Biochemist: The target is a YlbF family regulator from Eubacteriales.

Target sequence: MRQVINESKQLNEHIRASEEYRTYLRTKQALLENEELSRHLQEFRAKNYELQNRQGVNPYDEMIELTREYDELLHNSVVSDFLQAEQQICKLLQRVFDSIAEGLEFDYINE

Starting nanobody, numbered sequentially along the chain: QVQLQESGGGLVQAGGSLRLSCAASGNPSVLDYAGWYRQAPGKEREFVAAINFVDNTIYADSVKGRFTISRDNAKNTVYLQMNSLKPEDTAVYYCASGEKGYWGQGTQVTVSS

Structural biologist: All the structures and binding effects here are computed predictions, and none should be taken as a measurement.

Biochemist: What happens with p.Val54Ile, in the nanobody's CDR2?

Structural biologist: It is predicted to bind more tightly and becomes the working design. Valine rests against the target's Leu74 and Leu83. Isoleucine keeps both and also reaches Phe44, so its extra carbon probably fills this hydrophobic patch more completely.

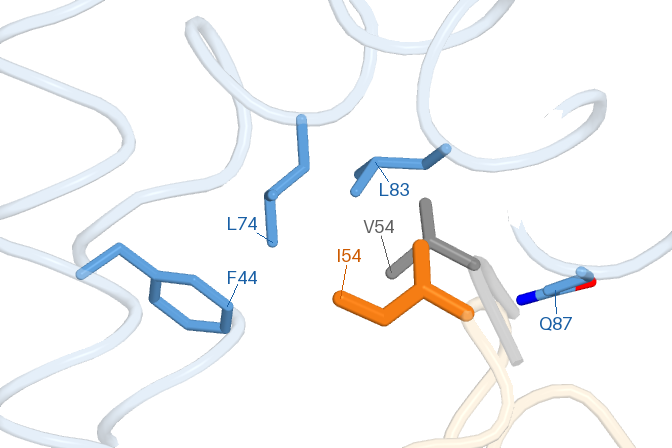
The p.Val54Ile site with target Phe44, Leu74, Leu83 and Gln87; close-ups show old side chains in gray, new ones in orange and target residues in blue. Only one of the repeated predictions is pictured each time, with dashes for its possible hydrogen bonds; the description keeps to bonds found in a majority of the models.

Biochemist: And p.Thr57Ser, further along that loop?

Structural biologist: That is a predicted gain, and it is carried forward alongside Ile54. Threonine and serine make the same backbone hydrogen bond to the target's Gln52, so the contacts don't explain the benefit of dropping the methyl group.

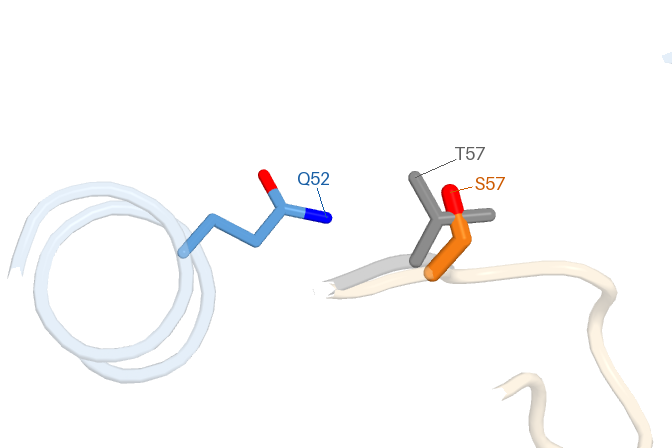
The p.Thr57Ser site with target Gln52.

Biochemist: How does p.Glu99Trp fare in CDR3?

Structural biologist: It is expected to reduce affinity sharply, so Glu99 stays. The glutamate lies against the target's Arg68 and forms a salt bridge with it. Tryptophan is bulky and uncharged, and cannot replace that pairing. No reliable binding pose emerges for the variant, which leaves its own contacts unknown.

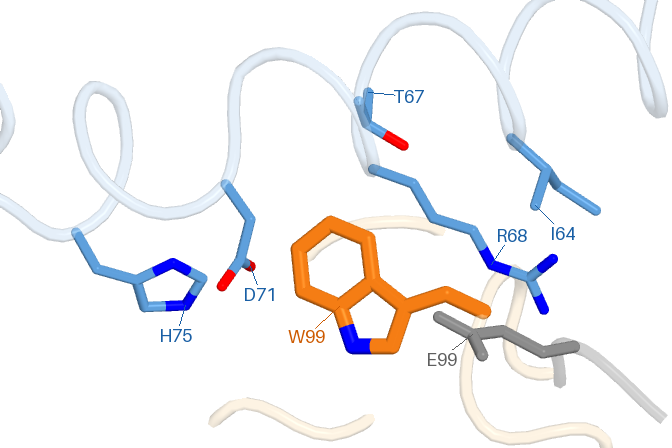
The p.Glu99Trp site with target Ile64, Thr67, Arg68, Asp71 and His75.

Biochemist: What about p.Phe53His + p.Ile58Met, both in CDR2?

Structural biologist: The pair is predicted to be strongly deleterious and is dropped. In the working design, Phe53 sits against the target's Thr67, Leu74 and His75, while Ile58 meets Leu51, Gln52 and Pro59. Histidine is more polar and methionine more flexible, and either might loosen that packing. With the complex uncertain and both changed together, neither can be singled out.

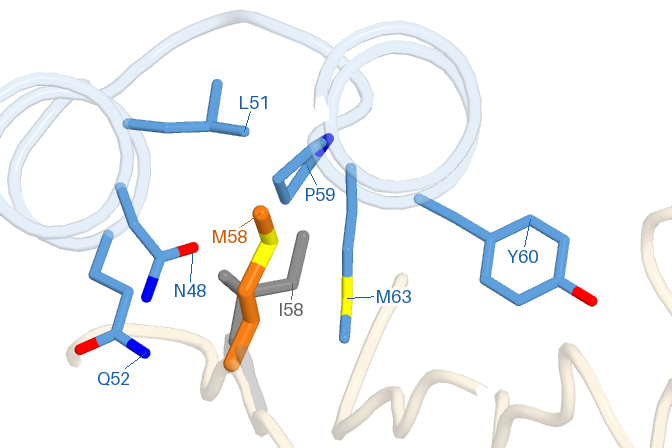
The p.Ile58Met site with target Asn48, Leu51, Gln52, Pro59, Tyr60 and Met63.

Biochemist: What does p.Gly35Ser + p.Gly98Ala do, in CDR1 and CDR3?

Structural biologist: It brings a large predicted loss, and both glycines stay. Gly35 only grazes the target's Tyr60, and Gly98 makes a backbone hydrogen bond to it. Adding side chains could crowd that tyrosine or alter the backbone, but the variant cannot be placed with confidence, and the effects of the mutations can't be separated.

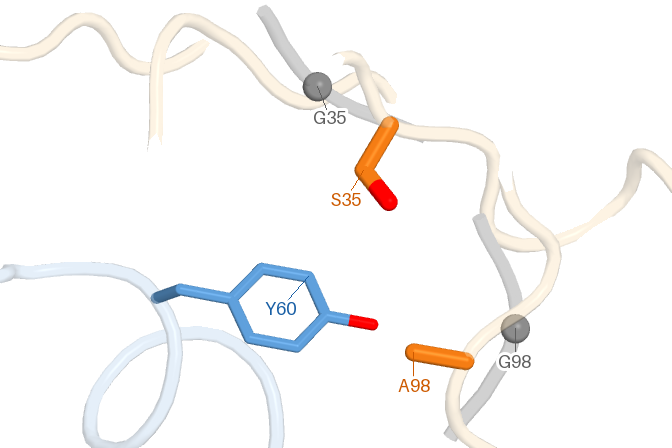
The p.Gly35Ser + p.Gly98Ala sites with target Tyr60.

Biochemist: How about p.Glu99Arg?

Structural biologist: This variant is predicted to bind far more weakly and is set aside. It puts a positive charge where glutamate pairs with the target's Arg68. A lost salt bridge plus repulsion is a plausible reading, though there is no dependable pose to check it against.

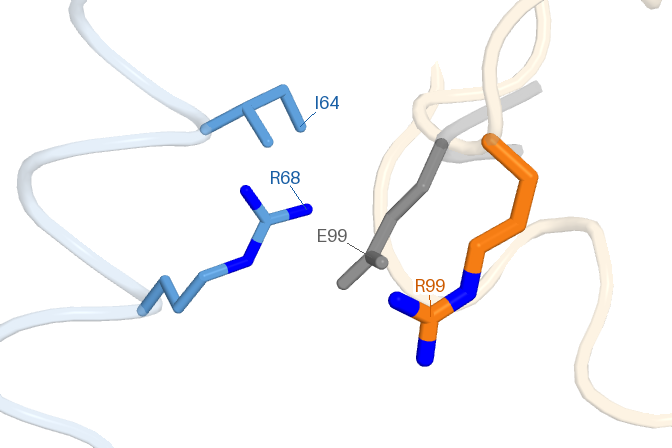
The p.Glu99Arg site with target Ile64 and Arg68.

Biochemist: What comes of p.Tyr33Thr + p.Phe53Thr, in CDR1 and CDR2?

Structural biologist: Affinity is expected to fall steeply, so the working design is unchanged. The nanobody's Tyr33 covers the target's Ile64 and Thr67 and has a backbone hydrogen bond to Tyr60, while Phe53 covers Thr67, Leu74 and His75. Threonines are probably too short to span that helical surface. The variant's placement is unresolved, and either mutation could be responsible.

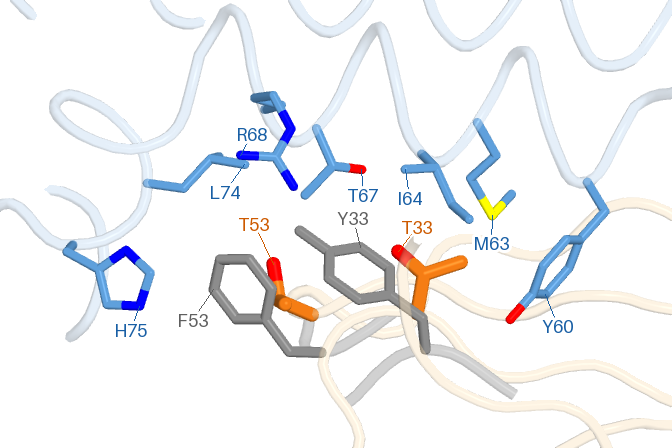
The p.Tyr33Thr + p.Phe53Thr sites with target Tyr60, Met63, Ile64, Thr67, Arg68, Leu74 and His75.

Biochemist: And p.Asn52Leu, in CDR2?

Structural biologist: It is predicted to be highly deleterious, and Asn52 is retained. The asparagine nestles against the target's Met63 and hydrogen-bonds to Thr67. Leucine is similar in size but has no polar group to offer the threonine. That may be the cause, although the modelling gives no trustworthy complex.

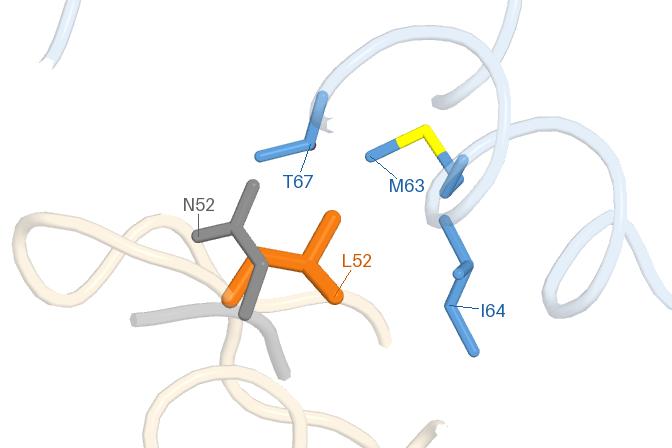
The p.Asn52Leu site with target Met63, Ile64 and Thr67.

Biochemist: What is the effect of p.Ser57Gly?

Structural biologist: It is predicted to be neutral, and the working design keeps serine. Glycine preserves the backbone hydrogen bond to the target's Gln52, which suggests the serine hydroxyl adds little. Both small residues suit the position, and why threonine fares less well remains unclear.

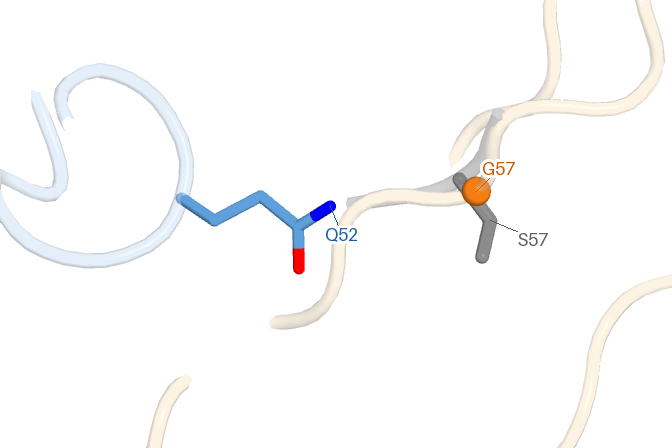
The p.Ser57Gly site with target Gln52.

Biochemist: Where does p.Glu99Lys come out?

Structural biologist: As a large predicted loss, so it is not kept. Lysine, like arginine, reverses the charge facing the target's Arg68, and again no clear pose results. Since neutral tryptophan also fares badly, the simplest inference is that losing the salt bridge matters, with or without added repulsion.

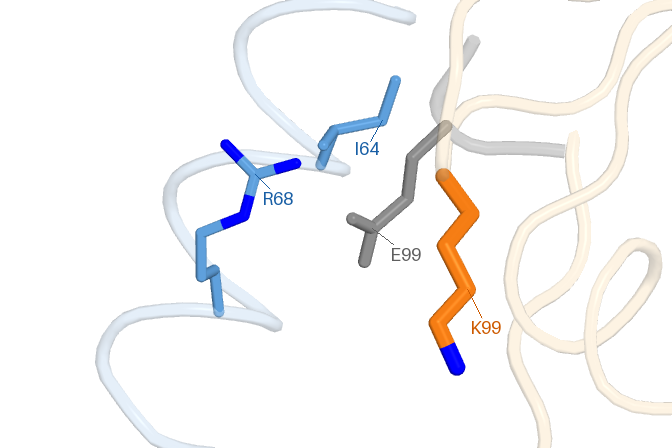
The p.Glu99Lys site with target Ile64 and Arg68.

Biochemist: What about p.Gly98Ser by itself?

Structural biologist: It is expected to reduce affinity greatly and is discarded. Serine could in principle keep glycine's backbone hydrogen bond to the target's Tyr60, yet the variant finds no convincing position on the target. Perhaps there is no room for a side chain, or the loop needs backbone angles that only glycine adopts easily.

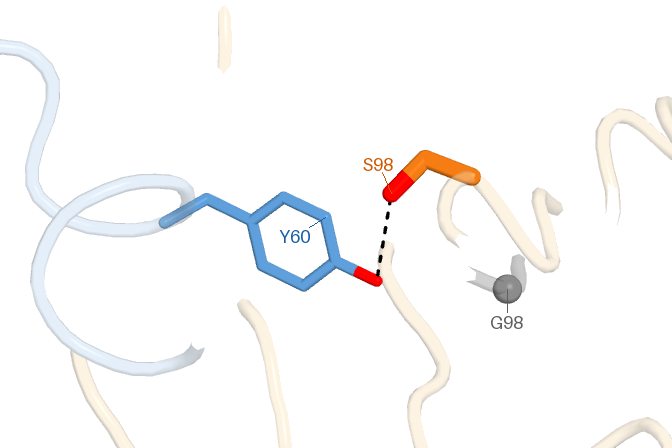
The p.Gly98Ser site with target Tyr60.

Biochemist: How does p.Ile58Tyr do?

Structural biologist: It is predicted to bind much more tightly and becomes the working design. Isoleucine contacts the target's Leu51, Gln52 and Pro59. Tyrosine gives up Pro59, keeps the others, and adds packing against Met63 and Asn48, along with a hydrogen bond to Asn48. A broad ring with a polar tip seems well matched to this partly hydrophobic, partly polar surface.

The contacts shift elsewhere too. The nanobody's Tyr33 now touches Met63, its framework Tyr37 hydrogen-bonds to the target's Asn58, and its framework Phe47 trades Tyr60 for that same asparagine. Some of the predicted gain may come from this wider adjustment.

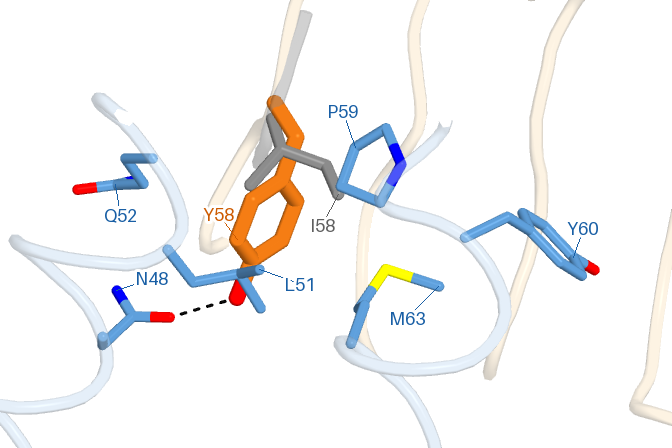
The p.Ile58Tyr site with target Asn48, Leu51, Gln52, Pro59, Tyr60 and Met63.

Biochemist: And p.Tyr58Leu from there?

Structural biologist: That is predicted to bind more weakly, so Tyr58 stays. Leucine returns to isoleucine's partners on the target, Leu51, Gln52 and Pro59, losing Asn48 and Met63. The nanobody's Tyr37 and Phe47 exchange the target's Asn58 for Tyr60, and its Tyr33 leaves Met63. Hydrophobic character alone apparently cannot match tyrosine's reach and hydrogen bonding.

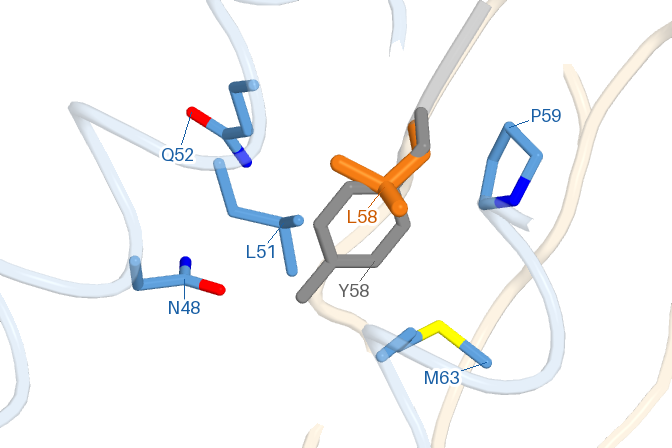
The p.Tyr58Leu site with target Asn48, Leu51, Gln52, Pro59 and Met63.

Biochemist: What happens with p.Asn56Thr, in CDR2?

Structural biologist: It is predicted to be deleterious and is not adopted. Asn56 lies against the target's Asn48 and hydrogen-bonds to it, whereas threonine only brushes Asn48 and Gln52. The neighboring Asp55 also loses its hydrogen bond to the target's Gln87. Threonine is polar, but probably too short to stand in for the amide.

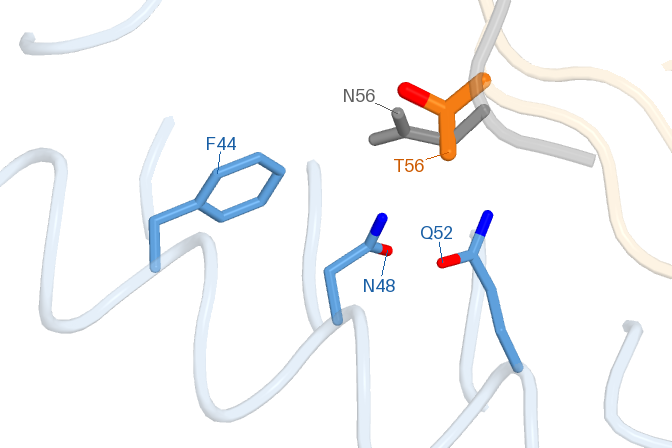
The p.Asn56Thr site with target Phe44, Asn48 and Gln52.

Biochemist: What about p.Tyr33Leu + p.Ala34Tyr, in CDR1?

Structural biologist: A major loss is predicted, and the working design stands. Tyr33 spreads over the target's Met63, Ile64 and Thr67 and has its backbone hydrogen bond to Tyr60, while Ala34 makes only glancing contact with Tyr60 and Met63. Leucine may cover too little, or the new tyrosine may not fit. The variant's binding mode is too uncertain to say which.

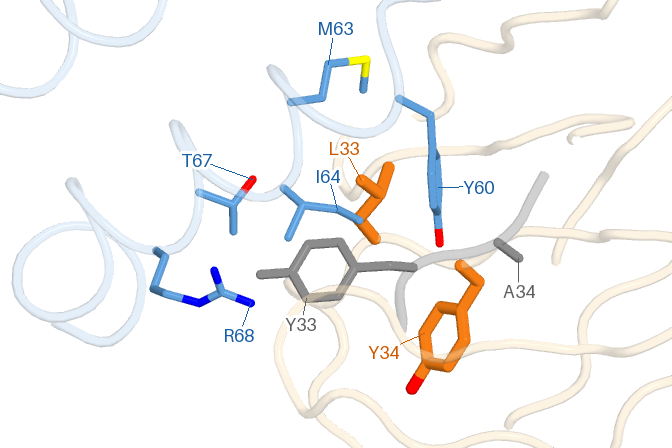
The p.Tyr33Leu + p.Ala34Tyr sites with target Tyr60, Met63, Ile64, Thr67 and Arg68.

Biochemist: And p.Gly98Phe?

Structural biologist: It is predicted to bind far more weakly, so glycine remains. It introduces a large ring where the backbone hydrogen-bonds to the target's Tyr60, and no credible pose is found. Given that even serine fares badly, the likely problem is having a side chain here at all.

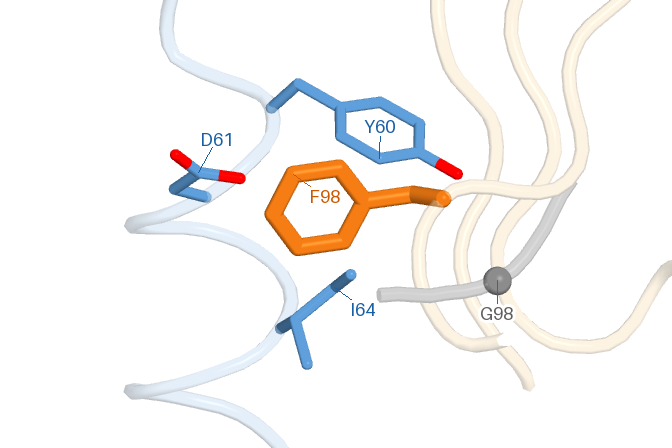
The p.Gly98Phe variant laid onto the earlier design's pose, with target Tyr60, Asp61 and Ile64.

Biochemist: How does p.Tyr33Phe + p.Phe53Tyr fare?

Structural biologist: The pair is expected to enhance affinity, and both mutations enter the working design. Phe33 keeps the packing against the target's Met63, Ile64 and Thr67 and adds Arg68, although the backbone hydrogen bond to Tyr60 disappears. Tyr53 retains Thr67, Leu74 and His75 and gains a hydrogen bond to Asp71, a natural partner for its hydroxyl. The nanobody's Glu99 also picks up contact with Ile64. Keeping both rings probably preserves the fit, but neither mutation can take the credit alone.

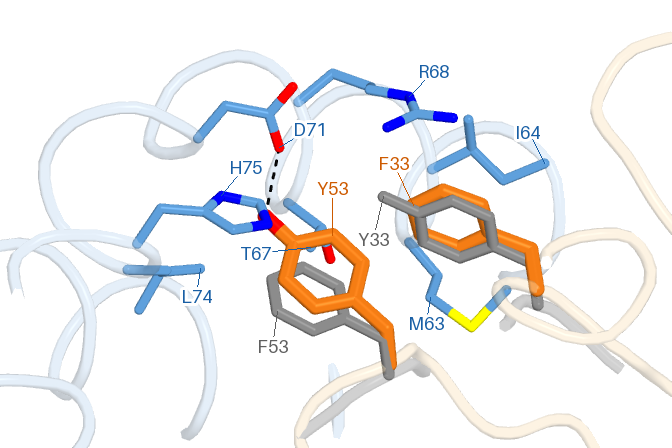
The p.Tyr33Phe + p.Phe53Tyr sites with target Met63, Ile64, Thr67, Arg68, Asp71, Leu74 and His75.

Biochemist: Which design is best overall?

Structural biologist: The one carrying p.Tyr33Phe + p.Phe53Tyr + p.Val54Ile + p.Thr57Ser + p.Ile58Tyr. It is predicted to bind much more tightly than the starting nanobody, and its interface is modelled with confidence.

Final sequence: QVQLQESGGGLVQAGGSLRLSCAASGNPSVLDFAGWYRQAPGKEREFVAAINYIDNSYYADSVKGRFTISRDNAKNTVYLQMNSLKPEDTAVYYCASGEKGYWGQGTQVTVSS

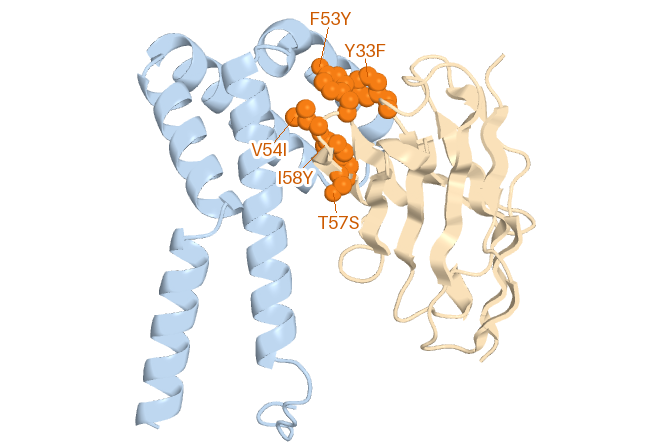
The whole final complex, with the target in pale blue, the nanobody in pale orange and side chains that differ from the start as orange spheres.

Biochemist: So what does this target want from a binder?

Structural biologist: The predictions favor a CDR2 that pairs hydrophobic packing with well-placed hydrogen bonds along the target's helices. Tyrosine at nanobody position 58 gives the largest predicted gain, spanning the target's Asn48, Leu51, Gln52 and Met63. Isoleucine at 54 suits the patch of Phe44, Leu74 and Leu83. Asparagines at 52 and 56 bond to Thr67 and Asn48, and position 57, which bonds through its backbone, does best with serine or glycine.

They also favor aromatic rings at nanobody positions 33 and 53, with phenylalanine and tyrosine the best pairing tried, though those positions only ever change alongside another. In CDR3, they favor glycine at 98 beside the target's Tyr60 and glutamate at 99 opposite Arg68. Framework Tyr37 and Phe47, which are never varied, meet the target's loop around Asn58.

The changes they disfavor are adding a side chain at nanobody position 98, removing or reversing the charge at 99, replacing Asn52 with leucine or Asn56 with threonine, and settling for an aliphatic residue at 58.